The target is a Sel1 repeat family protein from Alphaproteobacteria.

Target sequence: MGLNNPPRPSEASIWYGKAAEAGLPQAQHNLGLLRAEGRGVRKDIILAYFWLKVSSQKLISSRKALNNLHKSQKFSKDQIRKINQLLRAYYYKN

Starting binder sequence: MLDRLREVLRALREGRDISTVLSRLERVLERARREGPFSRRERAEFYFLKGLIMEAIGRRADEMSEEDRRRYDSLSRRFREFGDEISR

Predicted structure:
Amino acid sequence: MGLNNPPRPSEASIWYGKAAEAGLPQAQHNLGLLRAEGRGVRKDIILAYFWLKVSSQKLISSRKALNNLHKSQKFSKDQIRKINQLLRAYYYKN
Amino acid sequence: MLDRLREVLRALREGRDISTVLSRLERVLERARREGPFSRRERAEFYFLKGLIMEAIGRRADEMSEEDRRRYDSLSRRFREFGDEISR
Repeated sequence: MGLNNPPRPSEASIWYGKAAEAGLPQAQHNLGLLRAEGRGVRKDIILAYFWLKVSSQKLISSRKALNNLHKSQKFSKDQIRKINQLLRAYYYKN
Repeated sequence: MLDRLREVLRALREGRDISTVLSRLERVLERARREGPFSRRERAEFYFLKGLIMEAIGRRADEMSEEDRRRYDSLSRRFREFGDEISR
């Protein structure tokens, strides 16, 4: 018997998003992983890299996850440019 | 409030009875309504802990009776409303 009313990863991602925008490293890390896997949010390797890179300034686990993403994923020049755009905008505001 | 939420999360991860954990969560929210105002950091930590708690409960969904589910649905709405209140 499947019960289809339990809390879902998509709901968790909303709250992680609010916390990540507020600068909490562990939330940024968790959101990065969700974006890399497409759990509860649309898979987006650019946003995954972005959040993991931001959180890697504070968390060794984020740095390890980022290294793993590099090993498993090729990033085009356009993707790298977009990631750098996001990073510059984030650090300008923060 | 935040320490009590952390205790709820720990209890969930340790496999404590789900009905008991839901009751603790209800009490934490009731007390939190009297504990404001909350700083920007406290609000952000609240959002993060809510996400973690929802994810932990979700992993244990098969343990919930229909009554537990109704309690959790009601509680989830109250968490959302409380989060909106402290964001103002």

The binding site on the target lay mostly on helices, comprising E11, A12, I14, W15, Y16, K18, A19, A22, Q26, A27, N30 and L34, with L24 and R39 in loops. None of what follows was tested at the bench; the structures and outcomes are all model predictions.

The binder was an 88-residue minibinder that met the target chiefly through its third helix, with some help from its fourth. Each variant was built on the baseline, meaning the best design up to that point, and compared with it.

F48->I + L52->V was predicted to render the binder far less potent than the starting design. Binder F48 had rested against target Y16, Q26 and A27, and L52 against the same tyrosine. The variant could not be placed reliably on the target, so there were no new contacts to read. Both replacements are smaller and branch at the beta carbon, which may have left the surface around Y16 poorly covered.

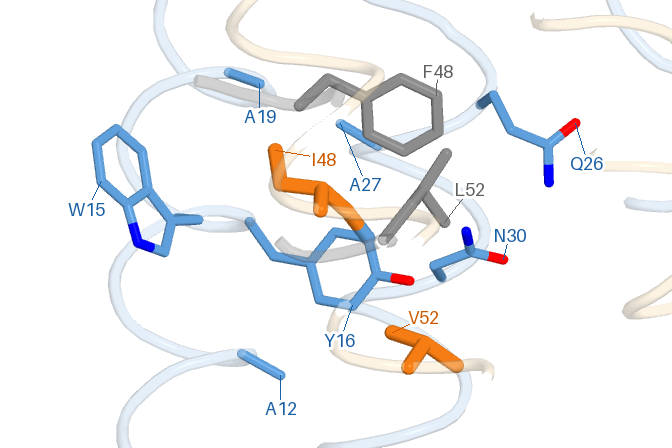
F48->I + L52->V near target Y16, Q26 and A27, with old side chains in gray, new ones in orange and target residues in blue. Here and below, any dashes link polar atoms that lie close in one sampled model; only those that persist from model to model count as bonds in the text.

For K50->A + S87->E, the computed verdict on binding was a large improvement. Binder position 50 touched target W15 as either lysine or alanine, while E87 formed a salt bridge with target K18 where serine had made no lasting contact. Binder F46 and F79 also came against W15 as R80 left it, and Y72 reached target R8. Trimming the lysine plausibly made room around the tryptophan, though the new charge pair could matter as much. Both swaps went into the baseline.

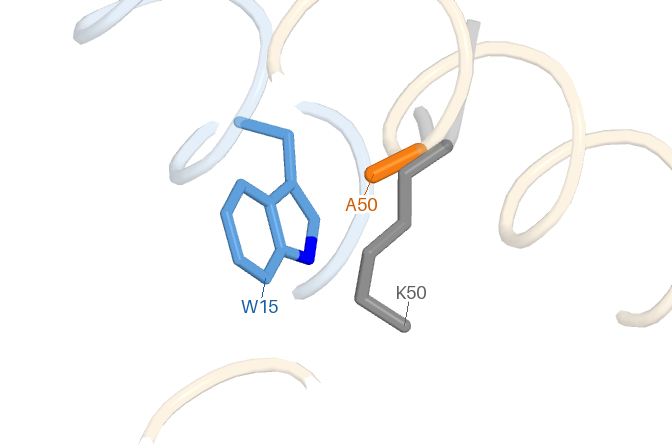
K50->A beside target W15.

The S39->T + G51->A form was predicted to perform better than that baseline. Binder position 39, in a loop, stayed clear of the target either way. G51 had only grazed target A12, W15 and Y16, whereas alanine settled against both aromatic rings; the binder's Y72 contact with R8 lapsed. A methyl group can fill a small gap and steady a helix, so A51 seemed the likelier contributor, although it was not tested alone. Both swaps were kept.

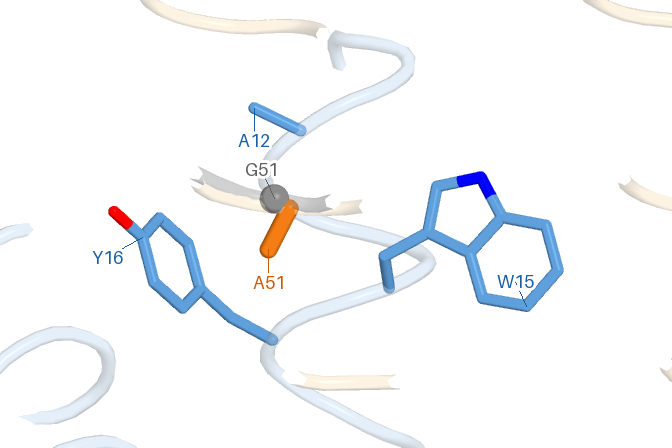
G51->A with target A12, W15 and Y16.

F46->H + A51->T made for a much worse binder in the prediction. Binder F46 had leaned on target W15, and A51 on W15 and Y16, but the variant had no trustworthy docked position. Both swaps brought polar atoms to a hydrophobic contact, and threonine added branching in what was probably a tight space.

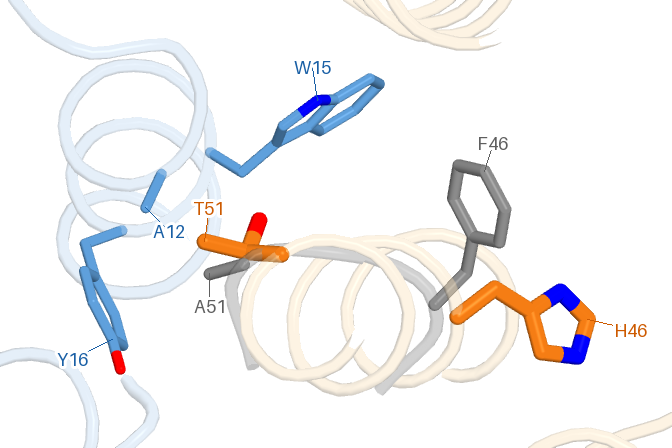
A51->T + F46->H laid onto the earlier design's pose, with target A12, W15 and Y16.

E35->G + G83->A was expected to leave the binder about as potent as before. Binder position 35, on the second helix, did not engage the target with either residue. At 83, alanine turned a glancing touch on target W15 into a proper contact. That may have been too small a gain to matter, or been offset by putting glycine in a helix. The baseline stood.

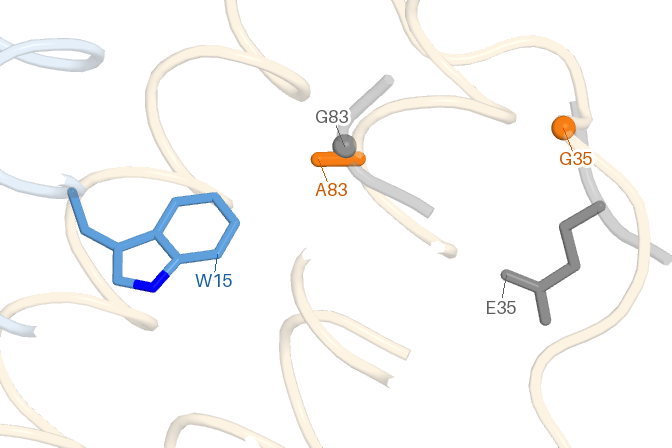
G83->A + E35->G, with target W15.

With A51->V + S76->R, predicted binding worsened sharply. Valine kept the contacts with target W15 and Y16 and added A12. Binder S76 had merely brushed target E11; arginine formed a salt bridge with it but also came near the like-charged target R8. The binder shifted, bringing its R41 and E45 onto target L24 while M54 lost E11 and A12 and E55 no longer lay against Y16. Valine may have wedged the helices apart, or the arginine may have dislodged them.

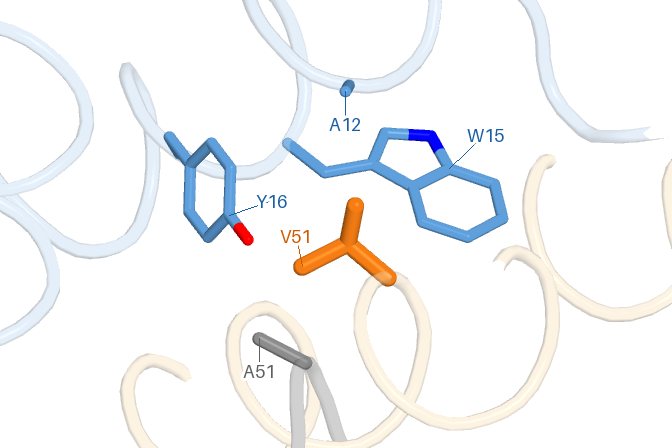
A51->V with target A12, W15 and Y16.

Against the target, the F46->Y + A50->L form was modelled as performing worse than the baseline. Leucine touched target W15 as alanine had, and binder M54 joined it there, but Y46 lost the contact that phenylalanine had made with that ring. A larger residue at 50 may have crowded its neighbour out, or the new hydroxyl may have been unwelcome.

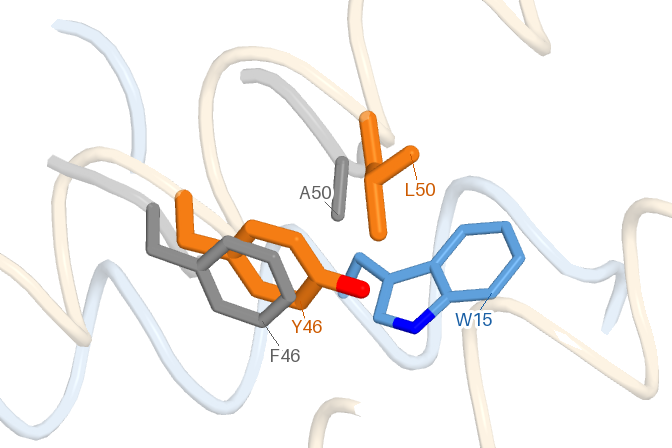
A50->L + F46->Y around target W15.

L52->E + E55->F also made for a worse binder by computation. E52 stayed against target Y16, as leucine had, and added hydrogen bonds to Y16 and N30. F55, however, gave up the glutamate's hydrogen bond and contact with Y16 and lay against target P9 instead. The binder moved, with F46 leaving W15 and M54 trading E11 and A12 for W15. The new polar contacts apparently did not pay for the rearrangement and for a partly buried carboxylate.

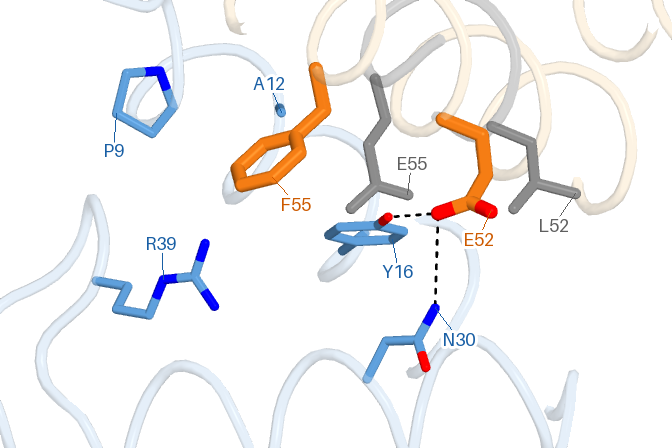
E55->F + L52->E with target P9, Y16, N30 and R39.

L52->Y + R80->K was predicted to leave potency roughly unchanged. Tyrosine only skimmed target Y16 and N30, where leucine had sat firmly on Y16. Binder R80 had by now formed a salt bridge with target E11, and lysine scarcely reached E11 or W15. The pose shifted, with binder A51 and E55 gaining target A12, while F46 lost W15, Y47 lost A19 and M54 lost E11. The contacts do not explain why this cost so little. Neither swap was retained.

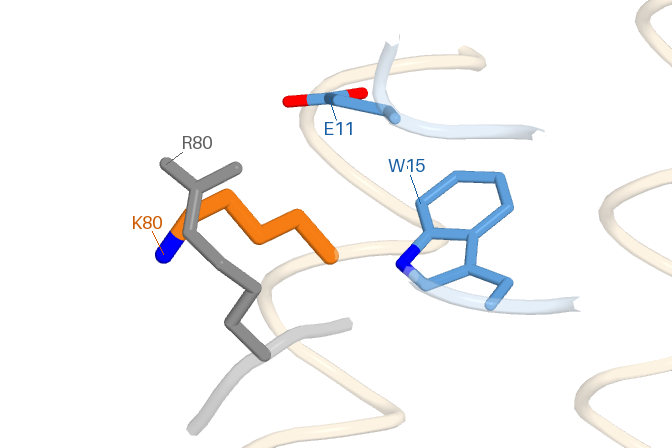
R80->K with target E11 and W15.

For F48->Y + M54->G, the modelled verdict was weaker binding. Tyrosine preserved the phenylalanine's contacts with target Y16, L24, Q26 and A27. Glycine abandoned the methionine's contacts with target E11 and A12, although binder E55 picked up A12. The missing side chain at 54, together with a more flexible helix, was the more obvious suspect.

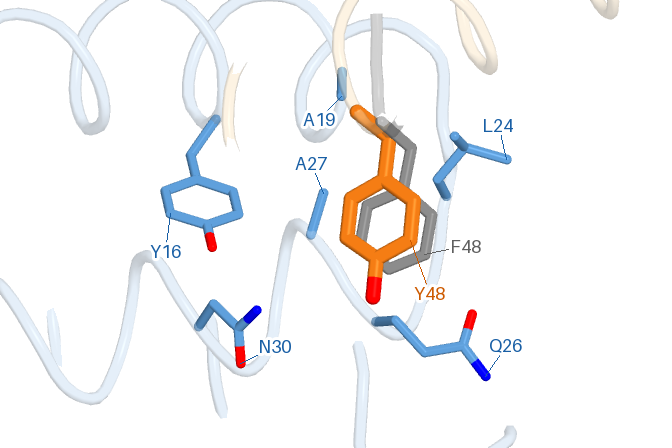
F48->Y with target Y16, L24, Q26 and A27.

The Y47->E + F48->N form was expected to perform far worse than the baseline. E47 still touched target W15, K18 and A19, and added a hydrogen bond to the A19 backbone. N48 kept L24 and A27 and hydrogen bonded to N30, but let go of Y16 and Q26. Elsewhere, binder D84 paired with target K18, and A51 and E55 reached A12, while M54 lost E11 and A12. Small polar groups probably could not replace the surface that the aromatic rings had buried, even with their hydrogen bonds satisfied.

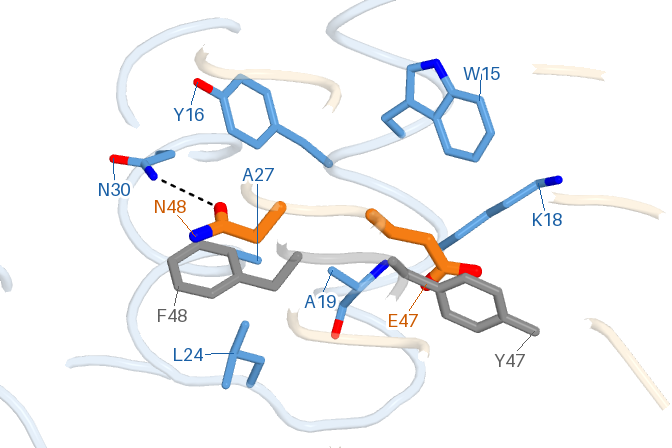
F48->N + Y47->E with target W15, Y16, K18, A19, L24, A27 and N30.

Y47->N + R80->Q made for a much poorer binder in the model. Asparagine reached target W15 and K18 but not A19, and glutamine lay on W15 in place of the arginine's salt bridge with E11. Binder D84 again paired with K18, but M54 came off E11 and A12, and E55 no longer rested on Y16. The lost ring at 47 was a plausible cause, given that the bridge from 80 had once been lost at little apparent cost.

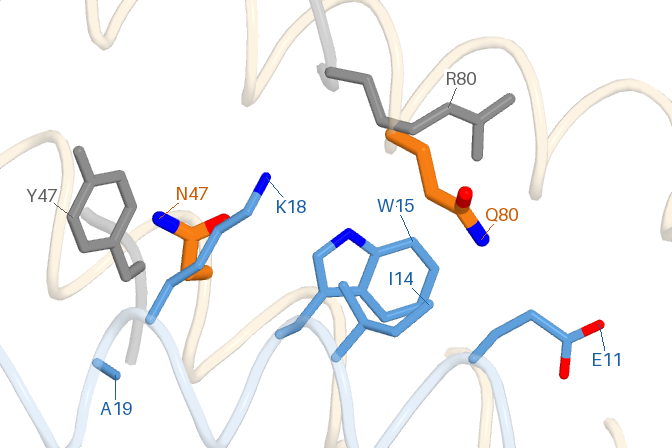
Y47->N + R80->Q with target E11, W15, K18 and A19.

A44->I + M54->F was predicted to render the binder more potent. Alanine had touched only target L24; isoleucine covered A22 as well, and binder R40 gained a hydrogen bond to the A22 backbone. Phenylalanine kept the methionine's contact with target E11 and exchanged A12 for W15. Larger hydrophobic groups seemed to fill space at both ends of the interface, though their shares could not be separated. This became the baseline.

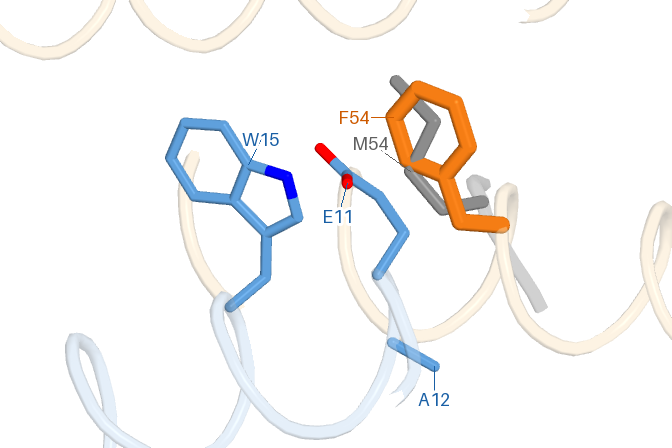
M54->F with target E11, A12 and W15.

With E55->D + R80->Q, computed binding worsened greatly. In this baseline, binder E55 lay against target Y16, hydrogen bonded to it and formed a salt bridge with target R39. Aspartate, one carbon shorter, kept only the hydrogen bond. Q80 touched W15 and hydrogen bonded to E11, without the arginine's charge pairing. Binder R40, I44 and Y47 also lost their respective contacts with A22, L24 and A19, suggesting that the whole helix sat less snugly.

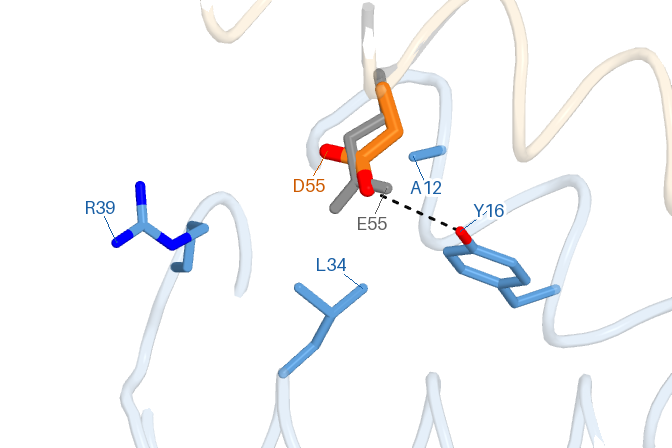
E55->D with target Y16, L34 and R39.

The A50->L + F54->K form performed far worse than the baseline in the prediction. Leucine again touched target W15, as alanine did. Lysine kept the phenylalanine's contacts with E11 and W15, added A12 and formed a salt bridge with E11, while binder E55 stopped resting on Y16. The contacts alone do not account for so large a drop. Burying a charge where a ring had been, or crowding W15 with leucine, could each have contributed.

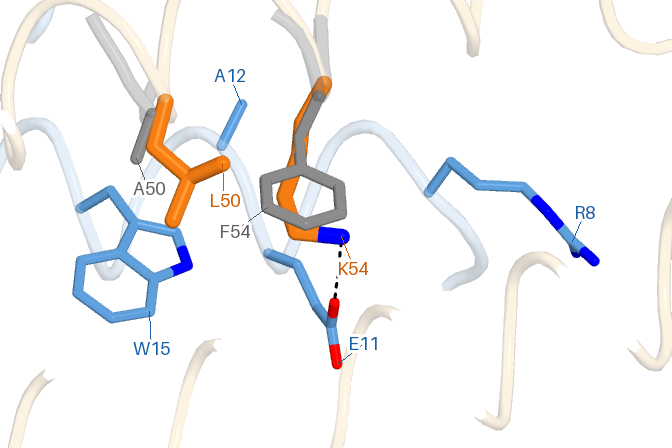
F54->K + A50->L with target R8, E11, A12 and W15.

R59->F + R80->K was expected to make for a much worse binder. Binder R59 had sat near the like-charged target R39, and phenylalanine removed that repulsion but hardly touched it. K80 lost the salt bridge to E11 and only brushed W15. Binder S76 gained a hydrogen bond to E11, but F54 came away from W15. Since lysine at 80 had been tolerated alongside L52->Y, the damage may have come from an exposed phenylalanine, or from a greater reliance on R80 in this baseline.

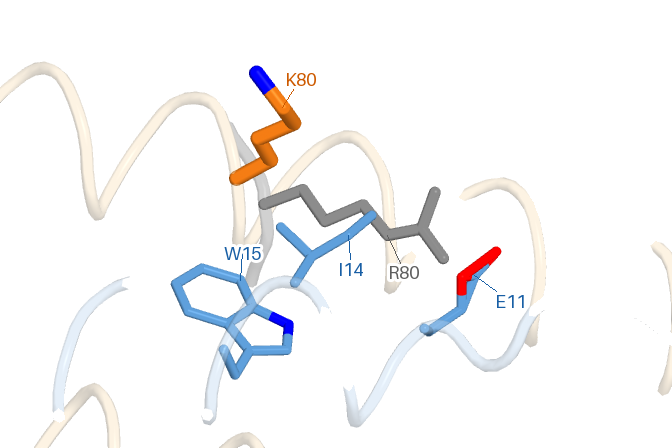
R80->K with target E11, I14 and W15.

A51->G + G83->H was predicted to leave the binder about equally potent. Glycine reduced the alanine's contacts with target W15 and Y16 to a light touch. Histidine at 83 lay against W15 and K18, where glycine had only grazed W15, and binder S76 hydrogen bonded to E11. The gain at one position may have balanced the loss at the other, and the baseline was kept.

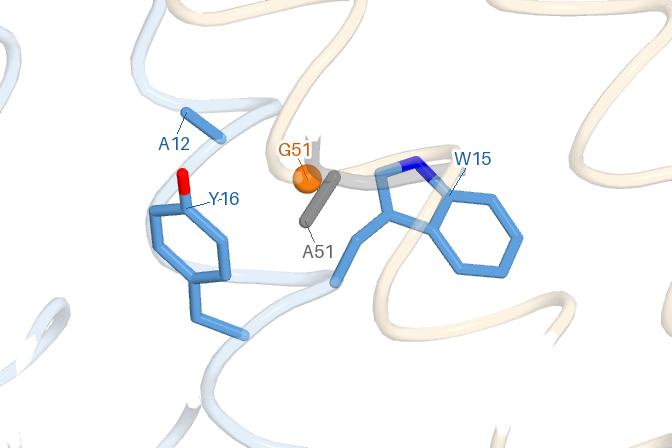
A51->G with target A12, W15 and Y16.

The best design overall therefore carried S39->T, A44->I, K50->A, G51->A, M54->F and S87->E. It was predicted to bind far better than the starting design, with a confidently modelled interface.

Final sequence: MLDRLREVLRALREGRDISTVLSRLERVLERARREGPFTRRERIEFYFLAALIFEAIGRRADEMSEEDRRRYDSLSRRFREFGDEIER

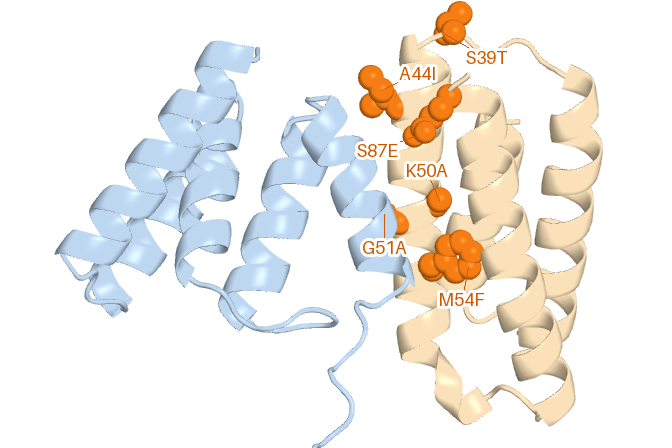
The whole final complex, with the target in pale blue, the binder in pale orange and side chains that differ from the start as orange spheres.

Because the swaps came in pairs, the preference at any one position remains an inference. The predictions favored a helix laid closely over target W15 and Y16, with small residues at binder positions 50 and 51, preferably alanine, and large hydrophobic ones around them. F46, Y47 and F54 surrounded W15, F48 covered Y16, L24, Q26 and A27, L52 met Y16, and I44 extended the contact to A22 and L24. At the margins, they favored long charged side chains: binder E55 reaching target Y16 and R39, R80 pairing with E11, and E87 with K18.

The predictions went against variants with leucine at 50, branched residues at 51, small or polar replacements for the aromatics at 46, 47, 48 and 54, or loss of the glutamate at 55. Extra hydrogen bonds and salt bridges did not rescue predicted binding when they came at the expense of that close hydrophobic fit.